Researcher: The target is an EF-hand domain-containing protein: MSSVNRKLIQALAETISKQVKHFNKTEVECLIRGFNYLVEQNISKNTAGGLDRGRFRSILHDMFGMTDYMIMDGVFRTFDKDNDGSVSVKEWIEGLSVFLRGTLEEKIKCKLSTLLPDSYT

The starting nanobody, numbered sequentially, is: QVQLQESGGGLVQPGGSLRLSCAASGRISSSSFMSWFRQAPGKEREFVATAWLSDGSTFYADSVQGRFTVSRDNAKNTVYLQMNSLKPEDTAVYYCAIYSERSVTEEYAYWGQGTQVTVSS

Predicted complex (target, then binder):
Amino acid sequence: MSSVNRKLIQALAETISKQVKHFNKTEVECLIRGFNYLVEQNISKNTAGGLDRGRFRSILHDMFGMTDYMIMDGVFRTFDKDNDGSVSVKEWIEGLSVFLRGTLEEKIKCKLSTLLPDSYT
Amino acid sequence: QVQLQESGGGLVQPGGSLRLSCAASGRISSSSFMSWFRQAPGKEREFVATAWLSDGSTFYADSVQGRFTVSRDNAKNTVYLQMNSLKPEDTAVYYCAIYSERSVTEEYAYWGQGTQVTVSS
Repeated sequence: MSSVNRKLIQALAETISKQVKHFNKTEVECLIRGFNYLVEQNISKNTAGGLDRGRFRSILHDMFGMTDYMIMDGVFRTFDKDNDGSVSVKEWIEGLSVFLRGTLEEKIKCKLSTLLPDSYT
Repeated sequence: QVQLQESGGGLVQPGGSLRLSCAASGRISSSSFMSWFRQAPGKEREFVATAWLSDGSTFYADSVQGRFTVSRDNAKNTVYLQMNSLKPEDTAVYYCAIYSERSVTEEYAYWGQGTQVTVSS
């Protein structure tokens, strides 16, 4: 039996997959479920929700092997487009589309926009 | 902390129109999205439409695409569902729900009580 939550996630995935280039609906469904899991694991539950900078840094460290604090904060800033200190589900998936499946140049630009300017390229 | 009240349901002939309202008490974050669901007798609740409050984008179930339109009046804290060209299969209780873009789970959703729409000749 499908649940309301399952149908909601399917609808969100349909919407977001039309807005990003690099993930299909099924992949976006998985990313939404992953986002919910990561948010639910945040012990410091605040009213804003989302992925705050601390949690986001932990994800970059644990799943992507990043250790440079300045780089991690820079990546966070490229995801957190409205600069409210928390990454929403849409920001998460849009950022991952650039970060994981974009062109090499796009991935380099993402890193450079999160680091000090102009050391590369 | 947010309470929702749907209104505008009723009895209408096939081909007719209704406009549903979902009025929210309390503050709605711009990082929210509002969805409409419906439940026909003996069926599971199904997705109808979503509006993203952050950018105004919308998405509709295939069964209502082109017939239903979601809109919002931010000043009145109200979301509308304009339903045109109504069919008997649109007969259901219609619910609105608000979700945070930062925690896409039923646990953090706010639901209205529903409003009955009946399409019958």

Modeller: All structures and outcomes here come from computation, not experiment.

Researcher: Does the binder mutation V104P, in CDR3, hurt or help predicted binding? The starting design has no reliable pose, so V104's contacts are unknown.

Modeller: It helps, and this candidate becomes the template for further mutations. P104 nestles against target L12, F35, N36 and V89. Proline probably stiffens the loop while suiting this largely nonpolar patch.

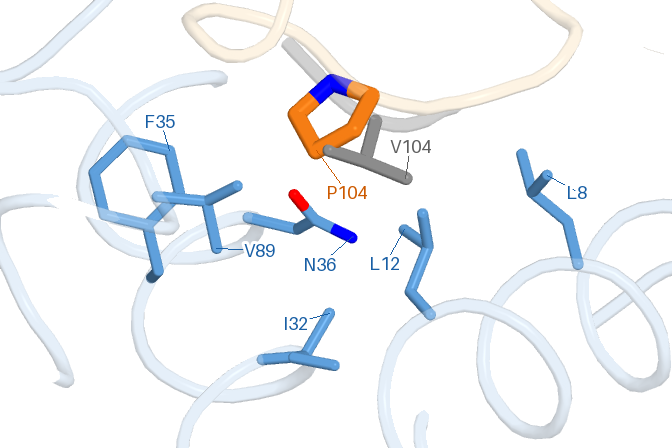
V104P near target L12, F35, N36 and V89, with the old side chain gray, the new one orange and target residues blue. Only one of the repeated predictions is pictured each time, with dashes for its possible hydrogen bonds; the discussion ignores those that don't recur across predictions.

Researcher: With L53W, R102K and S103R, would you expect a stronger or weaker binder? R102 contacts target G49, G50 and S88 and salt-bridges D82 and D84. S103 grazes the target, and L53 has no steady contact.

Modeller: Stronger, by prediction, and all three carry forward. K102 loses target D82 but keeps D84 and hydrogen-bonds to the S86 backbone. R103 pairs with target E40, while W53 stays unengaged. The CDR3 changes seem likeliest to matter, though neither is isolated.

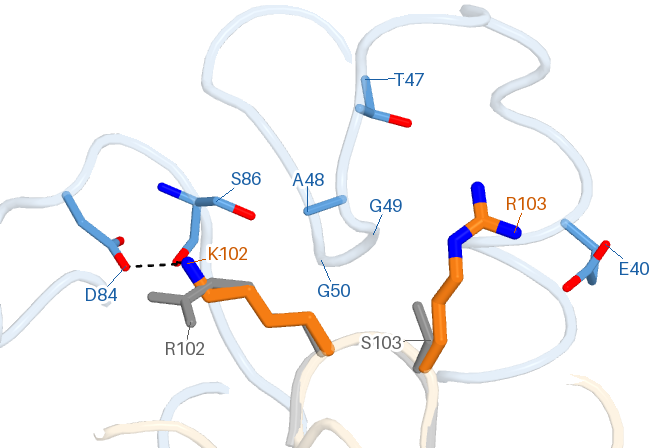
R102K and S103R near target E40, G49, D84 and S86.

Researcher: After S31R, E101P and E106V, is modelled binding more or less avid? S31 skims target D82 and D84, E101 shares a backbone hydrogen bond with target V89, and E106 contacts target S2, V4 and N5.

Modeller: Far less avid, it seems, so the template stands. R31 salt-bridges both aspartates, but the pose shifts, and P101 and V106 lose their predecessors' backbone bonds. The new charge pairs may not repay that displacement.

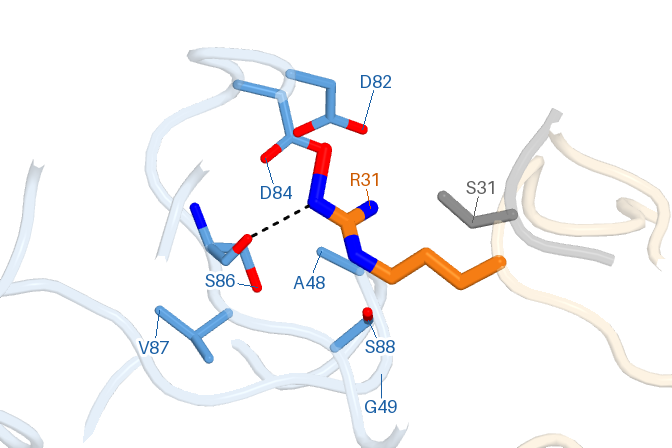
S31R near target D82, D84, S86 and S88.

Researcher: Do W52D, Y99I and E101P hurt or help? W52, in CDR2, rests on target L12, T15 and I16, Y99 meets target L8, and E101 bonds to target V89.

Modeller: They help predicted binding and join the template. D52 salt-bridges target K90, I99 retains L8, and P101 keeps the V89 bond while reaching target S88. Charge pairing and a stiffer loop may both contribute.

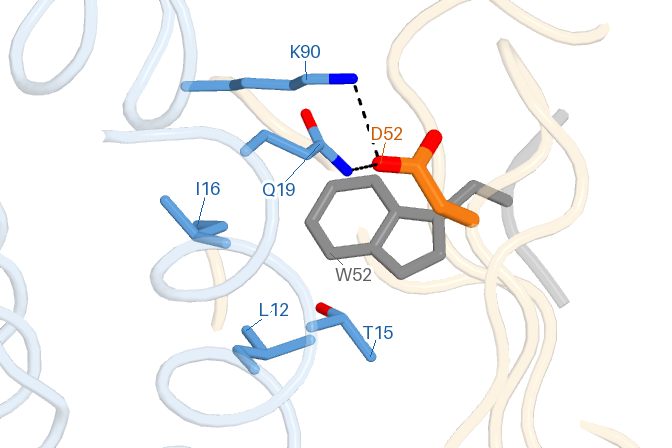
W52D near target L12, T15, I16 and K90.

Researcher: Would F33L, D52S and T105S make a stronger or weaker binder? F33, in CDR1, lies against target L12 and I16, D52 pairs with target K90, and T105 brushes target N5, L8 and N36.

Modeller: Much weaker, by prediction, so they are dropped. L33 loses I16, S52 loses the salt bridge, and S105 remains marginal. Reduced nonpolar coverage and the missing charge are both plausible causes.

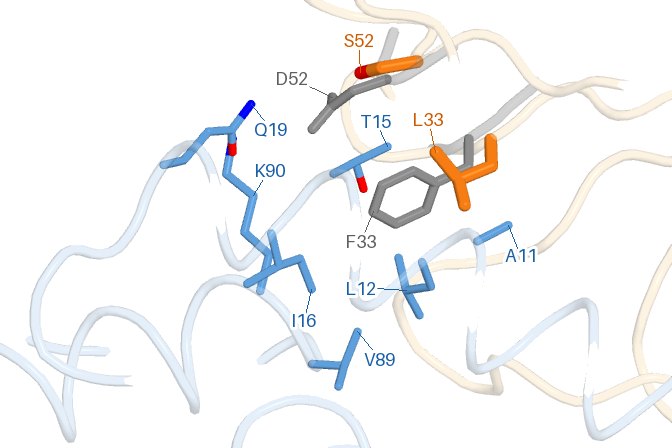
F33L and D52S near target L12, I16 and K90.

Researcher: After T105F alone, at that lightly touching position, is binding more or less avid?

Modeller: Far less avid in the model, so T105 stays. F105 presses against target N36 and E40, but binder K102 loses its hydrogen bonds to target S86. The bulky ring may nudge CDR3 out of place.

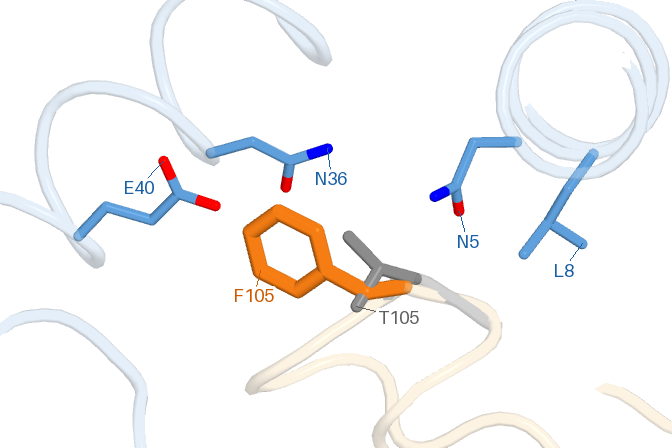
T105F near target N5, L8, N36 and E40.

Researcher: Do S31D, S54G and K102L hurt or help? S31 now lacks steady contacts, S54 hydrogen-bonds to target K90, and K102 engages target G49, G50, D84, S86 and S88.

Modeller: They hurt predicted binding badly and are discarded. The candidate has no dependable pose to inspect. Leucine cannot reproduce lysine's salt bridge, which may matter, though the other mutations could contribute.

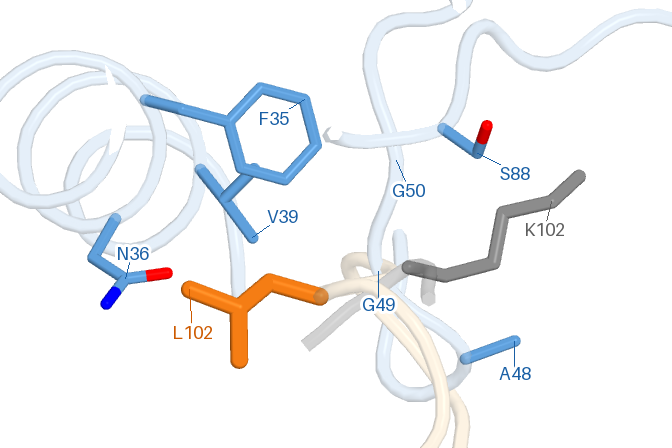
K102L, laid onto the earlier design's pose, near target G49, G50 and S88.

Researcher: Would K102N alone, replacing that same lysine, give a stronger or weaker binder?

Modeller: A far weaker one is predicted, so lysine stays. N102 touches target F35 and G49 and bonds to the V89 backbone, abandoning G50, D84 and S86. Asparagine probably lacks the reach and charge this acidic loop favors.

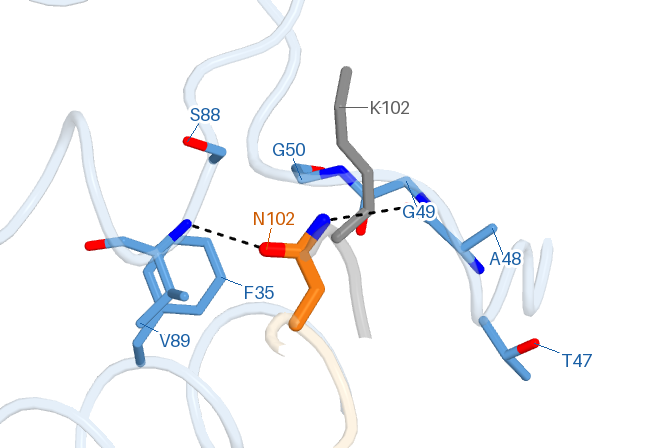
K102N near target F35, G49, G50 and V89.

Researcher: After T50W, D52L and D55E in CDR2, is binding more or less avid? T50 grazes target A11 and T15, D52 pairs with target K90, and D55 hydrogen-bonds to target Q19.

Modeller: Less avid, as computed, leaving the template unchanged. W50 covers target L8, A11 and L12, and E55 keeps Q19 while taking over the K90 salt bridge. L52 scarcely engages, and binder S54 loses its K90 bond. Added bulk apparently cannot offset the rearranged polar contacts.

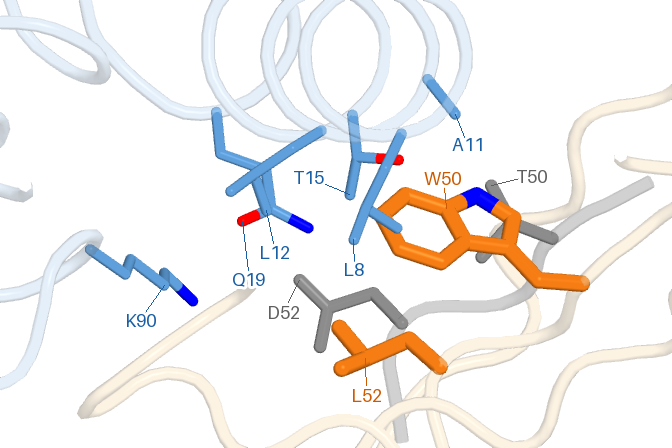
T50W and D52L near target L8, A11, L12, Q19 and K90.

Researcher: Do S57R, R103K and E106N hurt or help? S57 hydrogen-bonds to target Q19, R103 currently leans on target V39 and I43, and E106 contacts target S2, V4 and N5.

Modeller: They are predicted to hurt greatly, and none is kept. No trustworthy pose emerges, so contacts cannot show why.

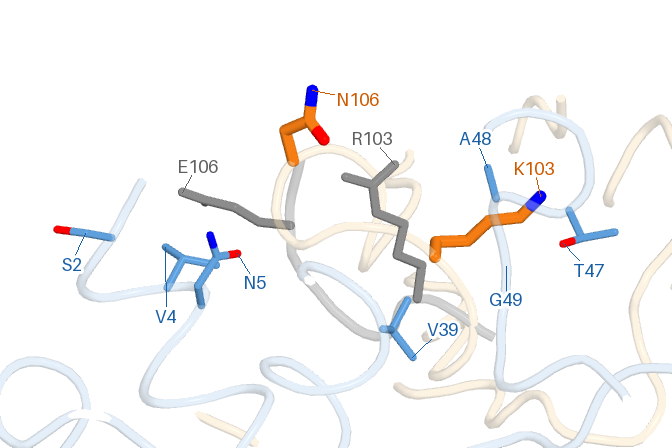
R103K and E106N near target S2, V4, N5 and V39.

Researcher: Would E106V with Y108G be stronger or weaker? E106 has those same contacts, and binder Y108 has no lasting ones.

Modeller: Stronger in the predictions, making this the template. V106 gives up the target S2 bond but keeps V4 and N5, including the backbone hydrogen bond, so charge seems dispensable here. G108 stays unengaged, and binder F33 gains target K90. These contacts don't clearly explain the gain. Unlike the earlier E106V candidate, this one preserves the N5 bond.

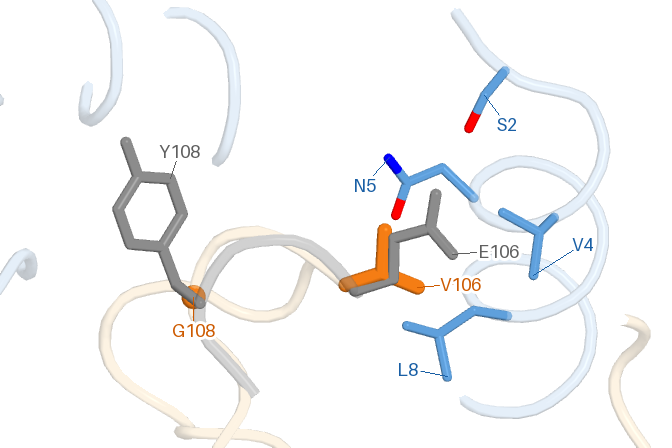
E106V and Y108G near target S2, V4, N5 and L8.

Researcher: After S35F, S54T and K102Q, is binding more or less avid? S35 skims target L8, S54 bonds to target K90, and K102 still links target G50, D84 and S86.

Modeller: Far less avid, by prediction, so the template holds. F35 reaches target A11 and L12, and T54 loses the K90 bond. Q102 keeps much of lysine's contact but not the D84 salt bridge, again suggesting that charge matters, though this candidate doesn't isolate it.

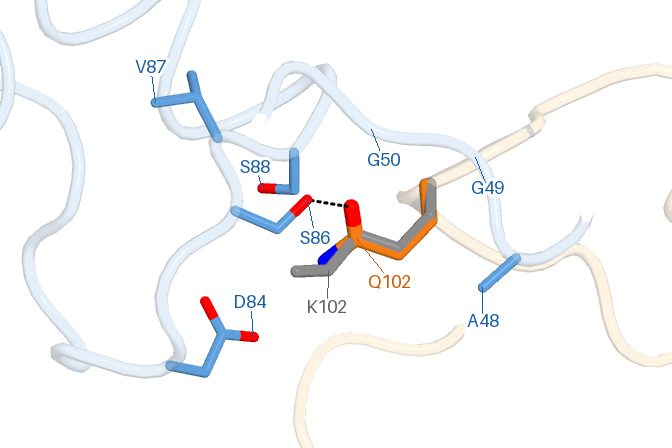
K102Q near target G49, G50, D84, S86 and S88.

Researcher: Does D55T hurt or help, given that D55 hydrogen-bonds to target Q19?

Modeller: Neither, as modelled, and D55 stays. T55 simply rests against Q19, and binder D52 also loses its bond to that glutamine. Those hydrogen bonds may contribute little.

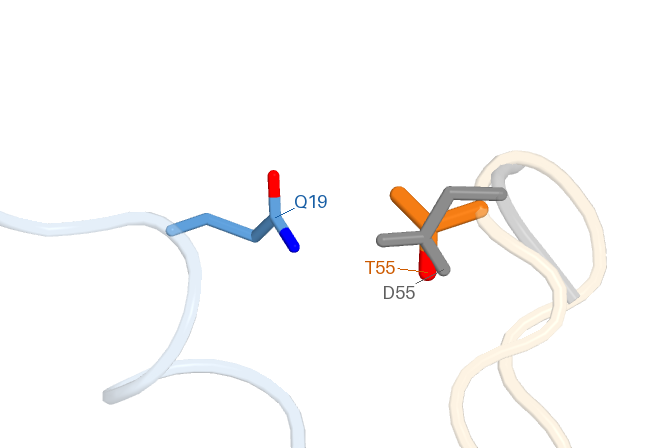
D55T beside target Q19.

Researcher: Would S31R, M34V and P104V be stronger or weaker? S31 now touches target K90, M34 has no stable contact, and P104 sits against target F35, N36 and V89.

Modeller: Weaker in the model, so they are set aside. R31 contacts target D82 and salt-bridges E91, while V34 stays unengaged. V104 keeps target V89 and makes a backbone bond to N36 but loses F35. Losing proline's rigidity may contribute, consistent with V104P's earlier benefit.

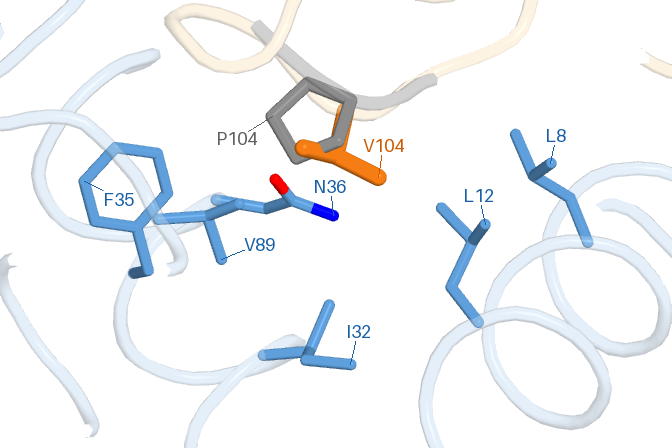
P104V near target F35, N36 and V89.

Researcher: After S54R and D55S, is binding more or less avid? The old residues hydrogen-bond to target K90 and Q19, respectively.

Modeller: Apparently neither; predicted binding looks about the same, and the template stays. R54 makes no steady contact, while S55 keeps the Q19 bond. The bond from binder S54 therefore seems dispensable.

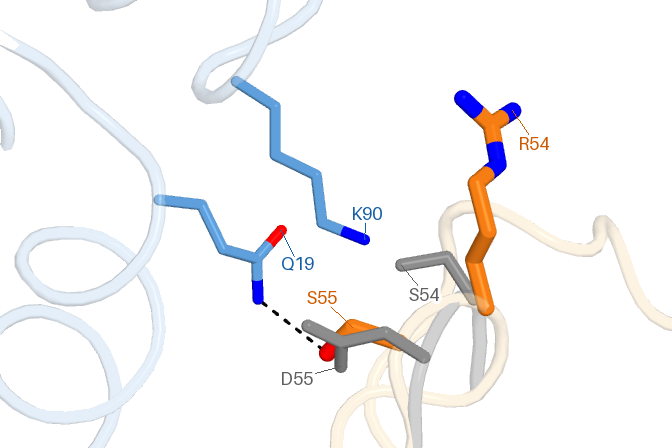
S54R and D55S near target Q19 and K90.

Researcher: Which candidate is best overall?

Modeller: The one carrying W52D, L53W, Y99I, E101P, R102K, S103R, V104P, E106V and Y108G. It has a confidently modelled interface and is predicted to bind far better than the start: QVQLQESGGGLVQPGGSLRLSCAASGRISSSSFMSWFRQAPGKEREFVATADWSDGSTFYADSVQGRFTVSRDNAKNTVYLQMNSLKPEDTAVYYCAIISPKRPTVEGAYWGQGTQVTVSS

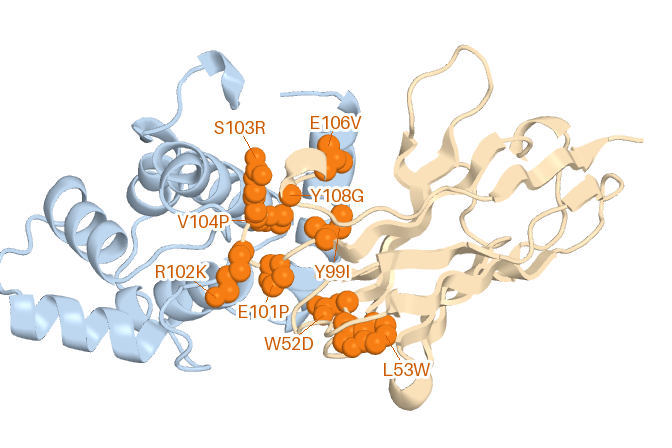
The final complex, with the target pale blue, the binder pale orange and side chains that differ from the start as orange spheres.

Researcher: What does this target want from a binder?

Modeller: The predictions most clearly favor two CDR3 features: proline at 104 against target F35 and V89, and a long, positive side chain at 102 reaching target D84. With less direct evidence, they favor aspartate at 52 facing target K90, arginine at 103 facing target E40, and an aromatic at 33 over target L12 and I16. Binder I99 covers target L8, while P101 and V106 supply backbone bonds to target V89 and N5.

Binder positions 54 and 55 tolerate some change. The predictions disfavor neutral residues at 102, a bulky ring at 105, and new contacts that come at the expense of CDR3's existing hold.